Designing a minibinder against a replication-relaxation protein from Nocardiopsaceae

The site on this Nocardiopsaceae replication-relaxation protein poses a problem of mixed chemistry. Nonpolar helical surface lies beside loops with exposed backbone and charged side chains, so a binder has to cover greasy patches without stranding polar groups away from water. The starting binder has 68 residues, with two helices joined by a loop. All structures and binding outcomes here are computed, and none is measured.

Target sequence: MPSAQQRSAPERTRLTPIQSAVLMVLTHHRLMTTSQIQRLLRPDAAHPHYLRKTLNRLRAVGLADRVFRPRGEDSVWFTTPAGAELAHAHGGVPERPYRMDAARARGPLQRHSLAVVDTGLAFLDHARGQGLSLSPLSWTPEVAHRYRSGRSFRNSNLITDAVLDYVHVEGGTRWDMSFFLEIDRGTMPLHRLVEKVNQYRRYADYAPGRHPRGRRVLIGDLSTRPAWQRRYRWFPTVLIVFANPQASRMMRTRQYSLQRMMPRWSYRGGTDTVLQAGVVLLSDLQEHGPAADIVVPLHYDSDGERTSIVFRSSGG

Starting binder sequence: MKKKLSKKEKKDKEFFEILFMFINGLLRILRDFIRSDGLFDPEKSKKEIKRLKNFSEFIADLIEQHLK

Co-folded model of the target and the binder:
Amino acid sequence: MPSAQQRSAPERTRLTPIQSAVLMVLTHHRLMTTSQIQRLLRPDAAHPHYLRKTLNRLRAVGLADRVFRPRGEDSVWFTTPAGAELAHAHGGVPERPYRMDAARARGPLQRHSLAVVDTGLAFLDHARGQGLSLSPLSWTPEVAHRYRSGRSFRNSNLITDAVLDYVHVEGGTRWDMSFFLEIDRGTMPLHRLVEKVNQYRRYADYAPGRHPRGRRVLIGDLSTRPAWQRRYRWFPTVLIVFANPQASRMMRTRQYSLQRMMPRWSYRGGTDTVLQAGVVLLSDLQEHGPAADIVVPLHYDSDGERTSIVFRSSGG
Amino acid sequence: MKKKLSKKEKKDKEFFEILFMFINGLLRILRDFIRSDGLFDPEKSKKEIKRLKNFSEFIADLIEQHLK
């Protein structure tokens, strides 16, 4: 009698629920360590034994794979082409222009990709601790935003590291928020981060039917409403996240240095103050949670004070 | 002292937690559809509708299998 444990990789209904969940989150988030997957899918489990068995089984049947990192660091997992195809066939994750493989998983963007996941997990861990509803799929990496700007009205493409949906509760008030996340591991010159915020301002100001010189767009989309309103209920808060755990003191200084470099146009806004932006440390998100006063705002001068993700402080 | 769950109760609890994640994933597909400008591209809209159908069927199949 043949073993009931033999399973075909291409069959949609042959995976266990946890195997399907792992495949989906790996396909969605691209790269995750064993510890990150455990935090995402099994936060109450004391040990990773069951998850490791799940991952090893997915690898054995050719749906997932891993690369090793320097001594003392968790393996980095990802879906194979077959695993990604199966996850896409189930429909739970969108098709992407490229697939992950071992070469990309070892590549220069590994640490950045993992820092994006760490940021999402900081929000998720806090939401779970507060009894708030947040899903392992509440943030979407690498979201493109097309816009036109400048005197020539040229096309540009702003790719957000992730768009994160979050419920913030403070003093009995509920805030349904979305964030444009931009992760920096302390390597980008600060003037480039200032320009990144300016790109978000230009996207916020972009309306397809309005030319900057007052001329009407002759062909195509004639809407005079800002383009972002087709995609979001509220313009997402831009949140720059400094993710370098080995240099927390320097990252704190960098946080305030970025605020001081913001030009006065950011304090006035190119729109009627729709752009909200701030910079946080990943370590503060992890230690204190996103609801704490850990944000240095970038769209107004806070005189050295930090505030929450809703920017409530204005006096004092 | 916490009461120990039976083997079946542990399996049902795990299934329920995963099912909840998949249901929230379904809601995310709808949100992603809007955010991808899919409403303004007929071919992309067709693909996203197919994703929704496929994921709904996947979820239904998963529930059906668990009940057996």
């Amino acid at each position: 009698m043949p073993s009931a444990q033999q399973r075909s990789a291409p069959e949609r209904t042959r995976l266990t629920p946890i195997q399907s969940a792992v495949l989906m989150v790996l396909t969605h988030h691209r790269l995750m360590t064993t510890s990150q997957i455990q935090r995402l899918l099994r936060p109450d489990a004391a040990h990773p034994h069951y998850l490791r068995k799940t991952l090893n089984r997915l690898r054995a049947v050719g749906l997932a794979d891993r690369v090793f990192r320097p001594r003392g660091e968790d393996s980095v997992w990802f879906t194979t082409p077959a695993g990604a195809e199966l996850a896409h066939a189930h429909g739970g994750v969108p098709e992407r222009p490229y697939r992950m493989d071992a070469a990309r998983a070892r590549g220069p963007l590994q640490r950045h990709s993992l820092a994006v996941v760490d940021t999402g997990l900081a929000f998720l861990d806090h939401a779970r601790g507060q009894g708030l509803s947040l899903s392992p799929l509440s943030w979407t990496p690498e979201v493109a935003h097309r816009y036109r700007s400048g005197r020539s009205f040229r096309n540009s493409n702003l790719i957000t590291d992730a768009v994160l949906d979050y419920v913030h509760v403070e003093g009995g008030t509920r805030w349904d928020m979305s964030f444009f996340l931009e992760i920096d591991r302390g390597t980008m010159p600060l003037h480039r981060l200032v320009e990144k915020v300016n790109q978000y301002r230009r996207y916020a100001d972009y309306a397809p039917g309005r030319h900057p010189r007052g001329r009407r767009v002759l062909i195509g989309d004639l809407s005079t409403r800002p383009a972002w309103q087709r995609r979001y209920r509220w313009f997402p808060t831009v949140l720059i996240v400094f993710a370098n755990p080995q240099a927390s003191r320097m990252m704190r200084t960098r946080q305030y240095s970025l605020q001081r470099m913001m030009p006065r146009w950011s304090y006035r806004g190119g729109t009627d103050t729709v752009l909200q932006a701030g910079v946080v440390l990943l370590s503060d998100l992890q230690e204190h949670g996103p609801a704490a006063d850990i944000v240095v705002p970038l769209h107004y001068d806070s005189d050295g004070e930090r505030t929450s993700i809703v920017f409530r402080s204005s006096g004092g | 002292m916490k009461k120990k769950l039976s083997k079946k109760e542990k399996k049902d609890k795990e299934f329920f937690e995963i099912l909840f994640m998949f249901i929230n994933g379904l809601l995310r597909i709808l949100r992603d559809f809007i955010r991808s400008d899919g409403l303004f591209d007929p071919e992309k809209s067709k693909k996203e509708i197919k994703r929704l159908k496929n994921f709904s069927e996947f979820i239904a199949d998963l529930i059906e299998q668990h009940l057996k």

Design 1. There is reason to expect that R to F at position 51, with N to L at position 54, makes binding much weaker than in the starting design, which remains the running best. In the binder's second helix, R51 hydrogen-bonds to the backbone of target G91 and V93 and lies against P94. Both new side chains simply rest on target G91, and binder F55 loses its backbone hydrogen bond to target H90. Replacing polar groups beside exposed backbone is a plausible cause.

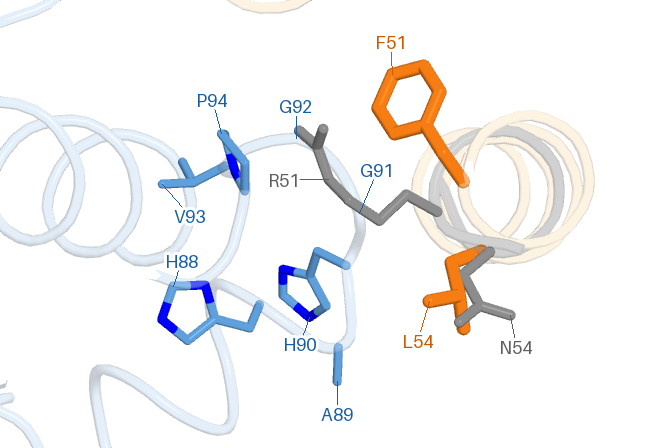
R to F at position 51 and N to L at position 54 near target H90, G91, V93 and P94, with old side chains gray, new ones orange and target residues blue. The close-ups each come from a single predicted structure, whose polar contacts are dashed; some don't hold up in repeat predictions, and the text doesn't count them.

Design 2. The variant with R to G at position 35 and R to K at position 51 is predicted to associate less readily than the running best. Binder R35, at the end of the first helix, forms a salt bridge with target D165 and lies against R231 and Y232. Glycine gives up these contacts. The binder's K51 keeps its charge but only grazes target H90 and G91, without arginine's hydrogen bonds. Either loss could matter.

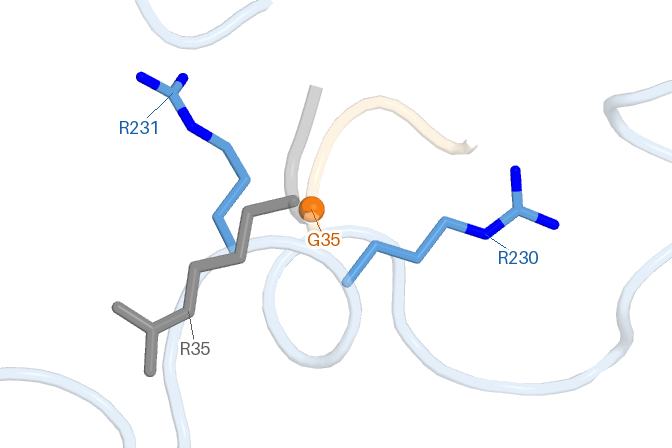
R to G at position 35 near target R230 and R231, with the old binder laid onto the new pose.

Design 3. Predicted binding is severely impaired by D to A at position 32 with F to D at position 58. Binder D32 only brushes target T140, whereas binder F58 sits against target S20 and H90. The variant cannot be placed reliably, so its contacts are unknown. Exchanging a packed aromatic ring for a carboxylate, which is costly to remove from water, seems the likelier problem.

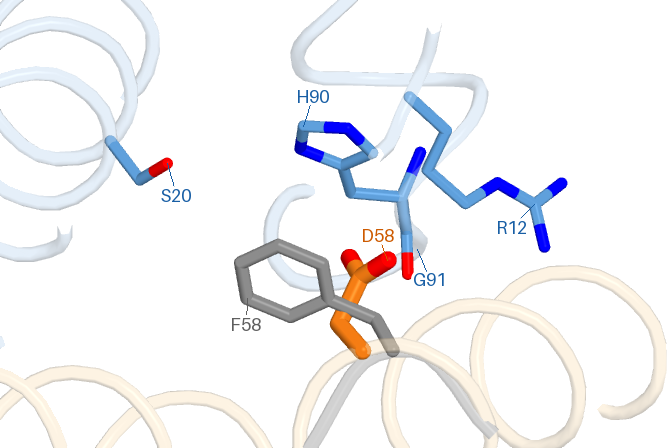
F to D at position 58 near target S20 and H90, with the variant laid onto the earlier pose.

Design 4. On this prediction, F to D at position 20 and R to D at position 31 would leave binding about the same, and neither is kept. Binder position 20 loses a marginal contact with target S133. The charge reversal at position 31 trades a salt bridge with target D165 for one with R233, while binder D37 gains a bridge to target R230. The new pairings may offset the loss.

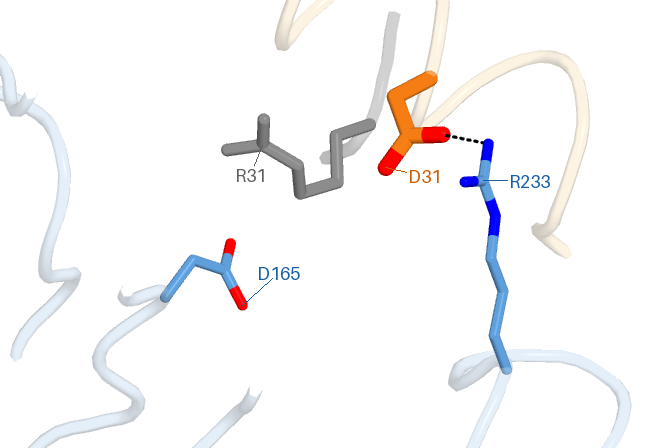
R to D at position 31 with target D165 and R233.

Design 5. Predicted affinity after D to N at position 37 and L to Y at position 62 is greatly reduced. In the binder's loop, D37 rests on target R231, but neutral N37 finds no lasting partner. Binder Y62 still meets target P17, although binder F15 loses that same proline and binder R35 loses its bridge to target D165. Removing an acid near arginines may hurt, as may crowding the proline with a larger ring.

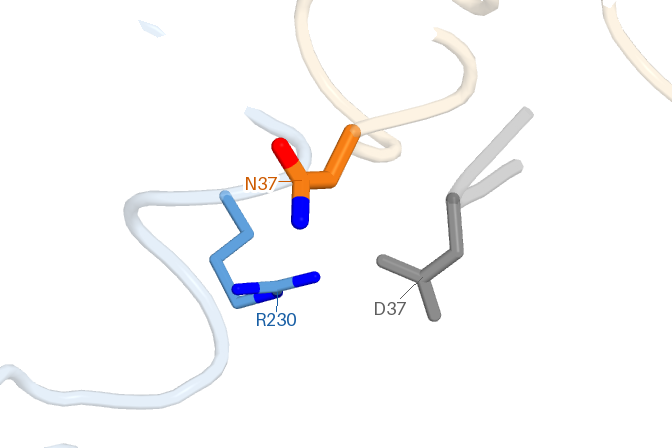
D to N at position 37 near target R230, with the old binder laid onto the new pose.

Design 6. The takeaway for I to M at position 18 and F to W at position 22 is that modelled binding deteriorates sharply. Binder M18 keeps target P17 and I18 and adds A21, while binder W22 covers target S20, A21 and M24 as before. Binder F40 leaves target R230, but the contacts do not explain so large a drop. The original side-chain shapes may simply fit better.

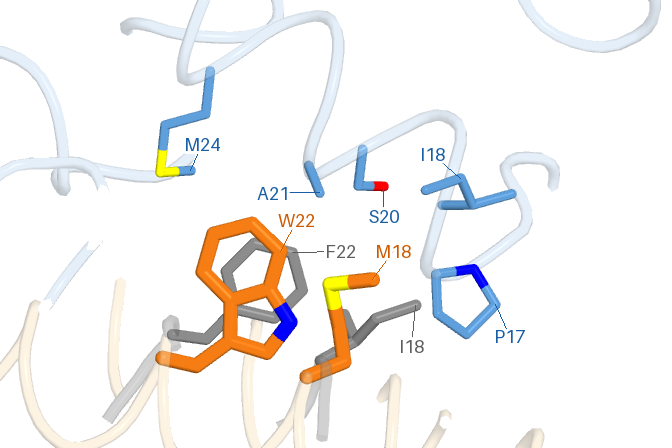
I to M at position 18 and F to W at position 22 with target P17, I18, S20, A21 and M24.

Design 7. Stronger binding is expected from E to M at position 14, R to N at position 31 and R to L at position 35, and all three pass into the new running best. Binder M14 gives up a salt bridge with target R42 and instead nestles against I18, R42 and Y50. Binder N31 hydrogen-bonds to target R233, and binder L35 retains contact with target R231 and Y232. Both positions surrender their bridges to target D165. Nonpolar contact with tyrosine rings and arginine stems may be worth more here than exposed ion pairs, though no single mutation can take the credit.

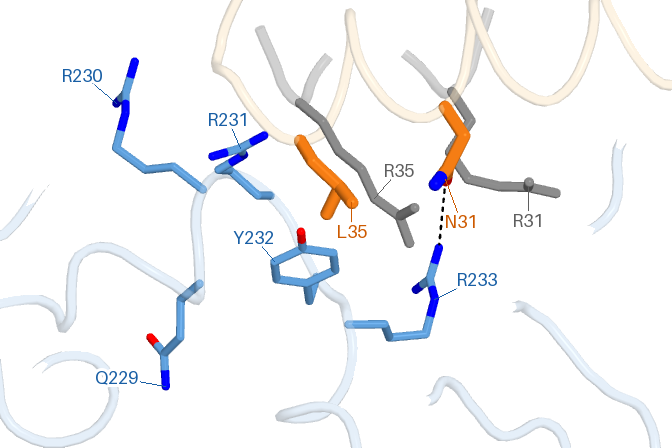
R to L at position 35 and R to N at position 31 near target R231, Y232 and R233, with the old binder laid onto the new pose.

Design 8. With M to F at position 14, R to A at position 28 and I to L at position 29, the binder is predicted to associate far less readily than the running best. Binder F14 keeps methionine's partners. Binder A28, however, loses arginine's salt bridge to target D165, its hydrogen bond to the L137 backbone and its contact with S138. Binder L29 largely withdraws from target G92, V93 and P94. The losses at positions 28 and 29 are the more evident explanation.

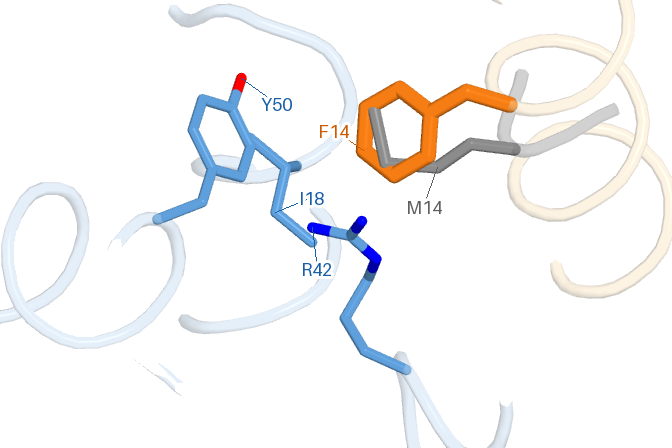
M to F at position 14 with target I18, R42 and Y50.

Design 9. In computed binding, the variant with G to A at position 25 and R to K at position 51 is impaired. The binder's added methyl at position 25 only skims target G92 and L137. Binder K51 sits more loosely by target G91 than arginine does, and binder I29 loses target V93 and P94. A looser hold on this target loop may account for the result.

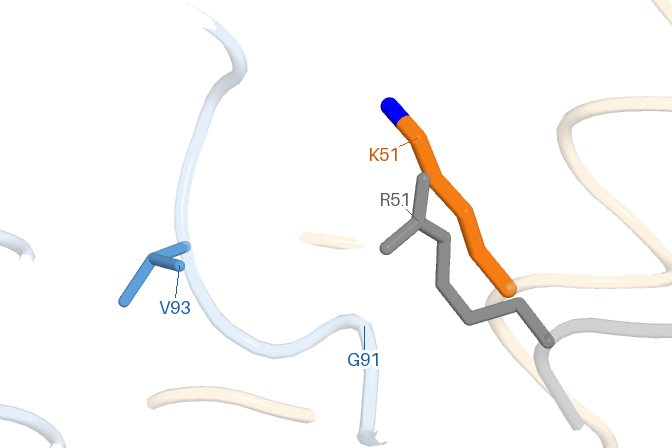
R to K at position 51 with target G91 and V93.

Design 10. On this prediction, S to D at position 36 and D to Q at position 37 would make binding much weaker. In the running best, binder S36 makes backbone hydrogen bonds with target R230, and binder D37 forms salt bridges with target R225 and R230. Both replacements scarcely reach that R230. An acid at position 36 apparently cannot stand in for one at 37.

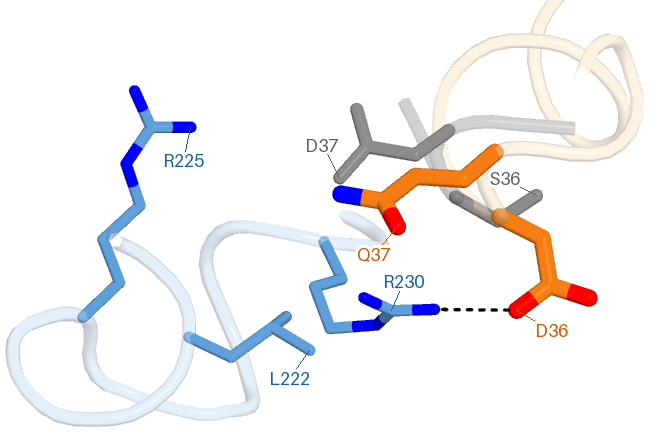
S to D at position 36 and D to Q at position 37 with target L222, R225 and R230.

Design 11. Modelled affinity after F to Y at position 20 and L to I at position 62 falls steeply. Binder Y20 still meets target S133, and binder I62 still meets target P17, so the local contacts offer no explanation. Elsewhere, binder M21 loses target M24 and V25, which may signal a poorer overall fit.

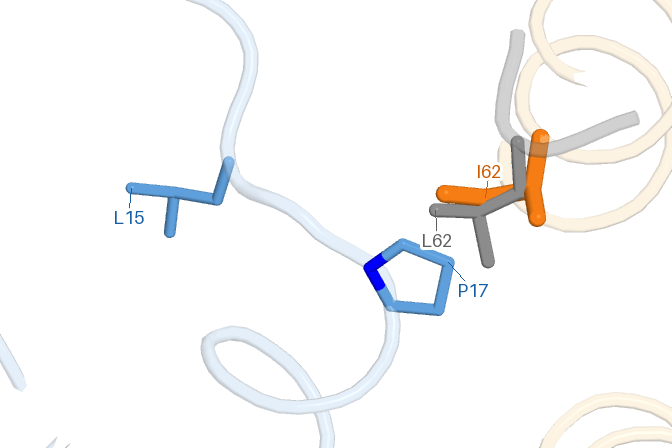
L to I at position 62 with target L15 and P17.

Design 12. For L to A at position 35, S to V at position 36 and E to T at position 64, the prediction is that binding deteriorates. Binder A35 no longer reaches target R231 and Y232. Binder V36 takes over that surface but lacks the earlier backbone bonds to target R230, and binder T64 loses a faint contact with target R14. The whole binder shifts, making the cause hard to assign.

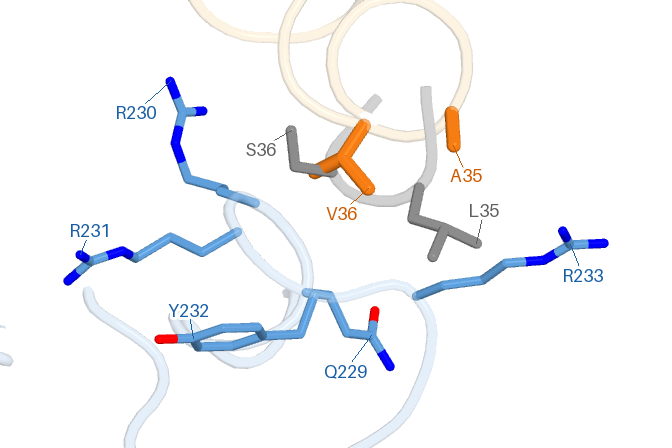
L to A at position 35 and S to V at position 36 near target R230, R231 and Y232, with the old binder laid onto the new pose.

Design 13. There is reason to expect that L to I at position 26 with R to K at position 51 weakens binding. Either residue at binder position 26 only grazes target G91 and G92. Binder K51 leaves target G91 for a glancing contact with E95. Lysine again appears a poor substitute for arginine's broad, flat guanidinium group, although it is not tested alone.

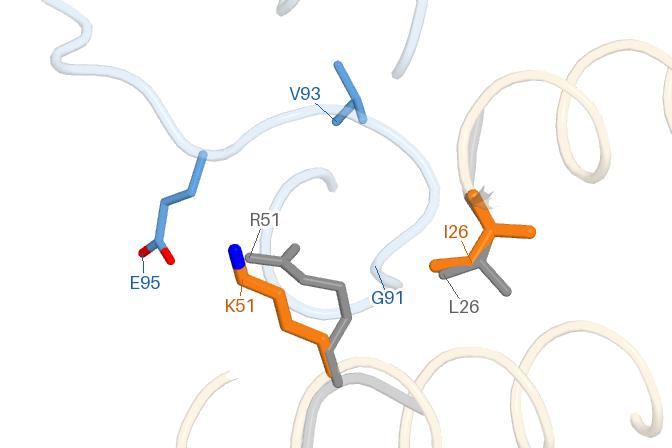
R to K at position 51 and L to I at position 26 with target G91, V93 and E95.

Design 14. The variant with G to Q at position 25 and S to G at position 36 is predicted to associate more readily, and it becomes the running best. Where glycine hardly reaches the target, binder Q25 hydrogen-bonds to target S135 and the G92 backbone and lies against L137. Its amide thus links two target loops. Binder G36 gives up the backbone bonds to target R230, so glutamine is the likelier source of the gain.

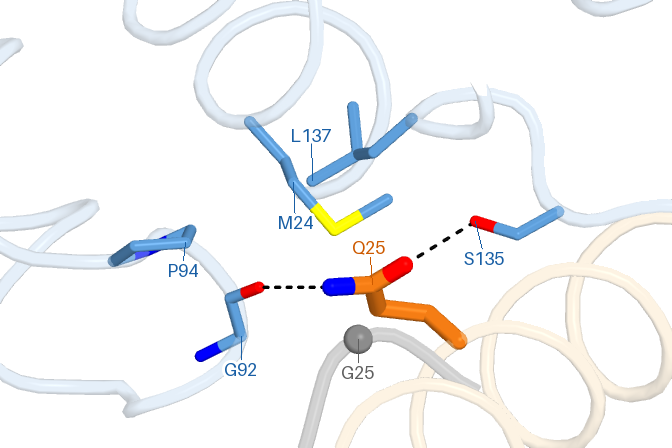
G to Q at position 25 with target G92, S135 and L137.

Design 15. Computed binding is essentially unchanged by L to I at position 35 with P to K at position 42, and the running best stands. Binder L35 now rests on target R233, and isoleucine keeps that contact while adding Y232. Binder position 42 has no lasting partner in either form. The two aliphatic isomers seem to serve about equally well.

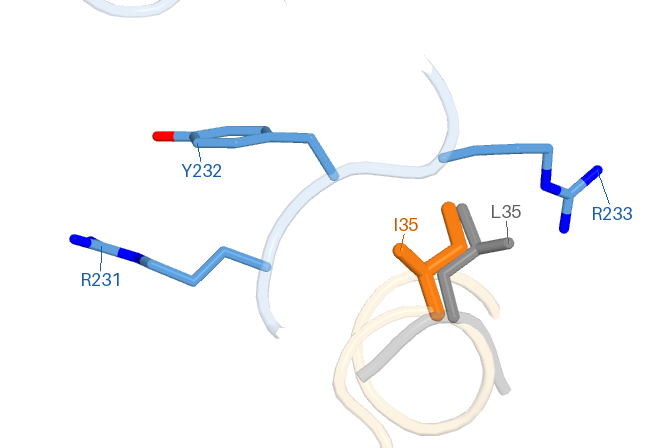
L to I at position 35 with target R231, Y232 and R233.

Design 16. On this prediction, N to D at position 31, L to I at position 35 and L to S at position 39 would make little difference to binding, and they are not kept. Binder positions 31 and 39 have no persistent target contact before or after, which may explain their tolerance. Binder I35 loosens the contact with target R233 at no evident cost.

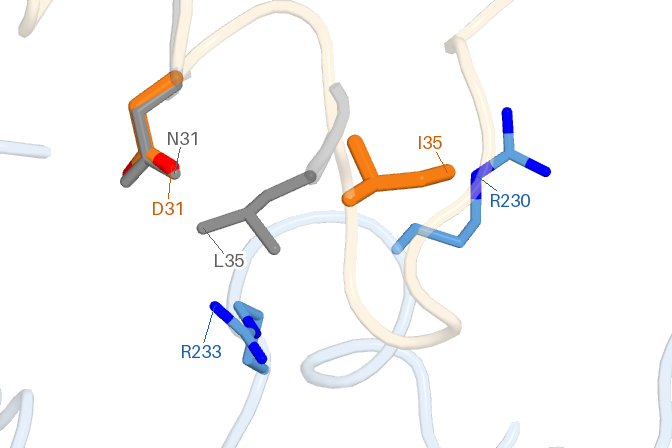
L to I at position 35 and N to D at position 31 with target R230 and R233.

The best design overall is design 14, which has a confidently modelled interface and is predicted to bind better than the start. It carries M14, Q25, N31, L35 and G36.

Final binder sequence: MKKKLSKKEKKDKMFFEILFMFINQLLRILNDFILGDGLFDPEKSKKEIKRLKNFSEFIADLIEQHLK

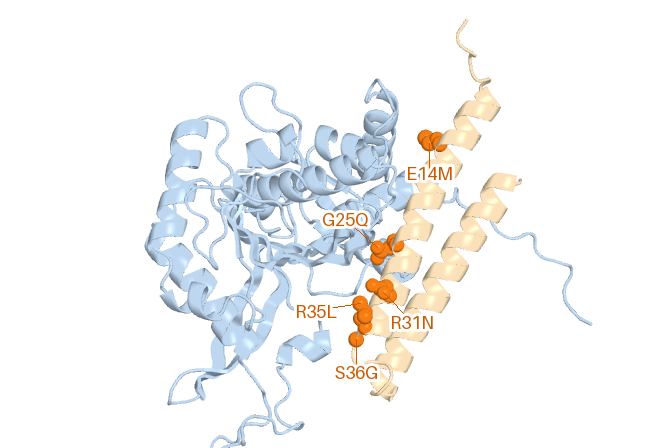
The whole final complex, with the target pale blue, the binder pale orange and side chains that differ from the start as orange spheres.

The predictions favor a closely fitted nonpolar face. Binder F15, I18, F22, F58 and L62 cover the target helix from P17 to M24, binder M21 meets target L41 and P136, and binder M14 lies against target R42 and Y50. Around this face, they favor polar side chains with specific partners: Q25 between target G92 and S135, R28 at target D165 and the L137 backbone, D37 beside target R230, and R51 along target G91 and P94. Binder position 35 does well with leucine or isoleucine, while position 31 appears tolerant.

The predictions disfavor removing the charge at binder position 37, shortening 28 or 35 to a very small residue, replacing R51 even with lysine, putting an acid at 58, and reshaping 18, 22 or 62. Because every mutation is made alongside others, each of these preferences remains an inference.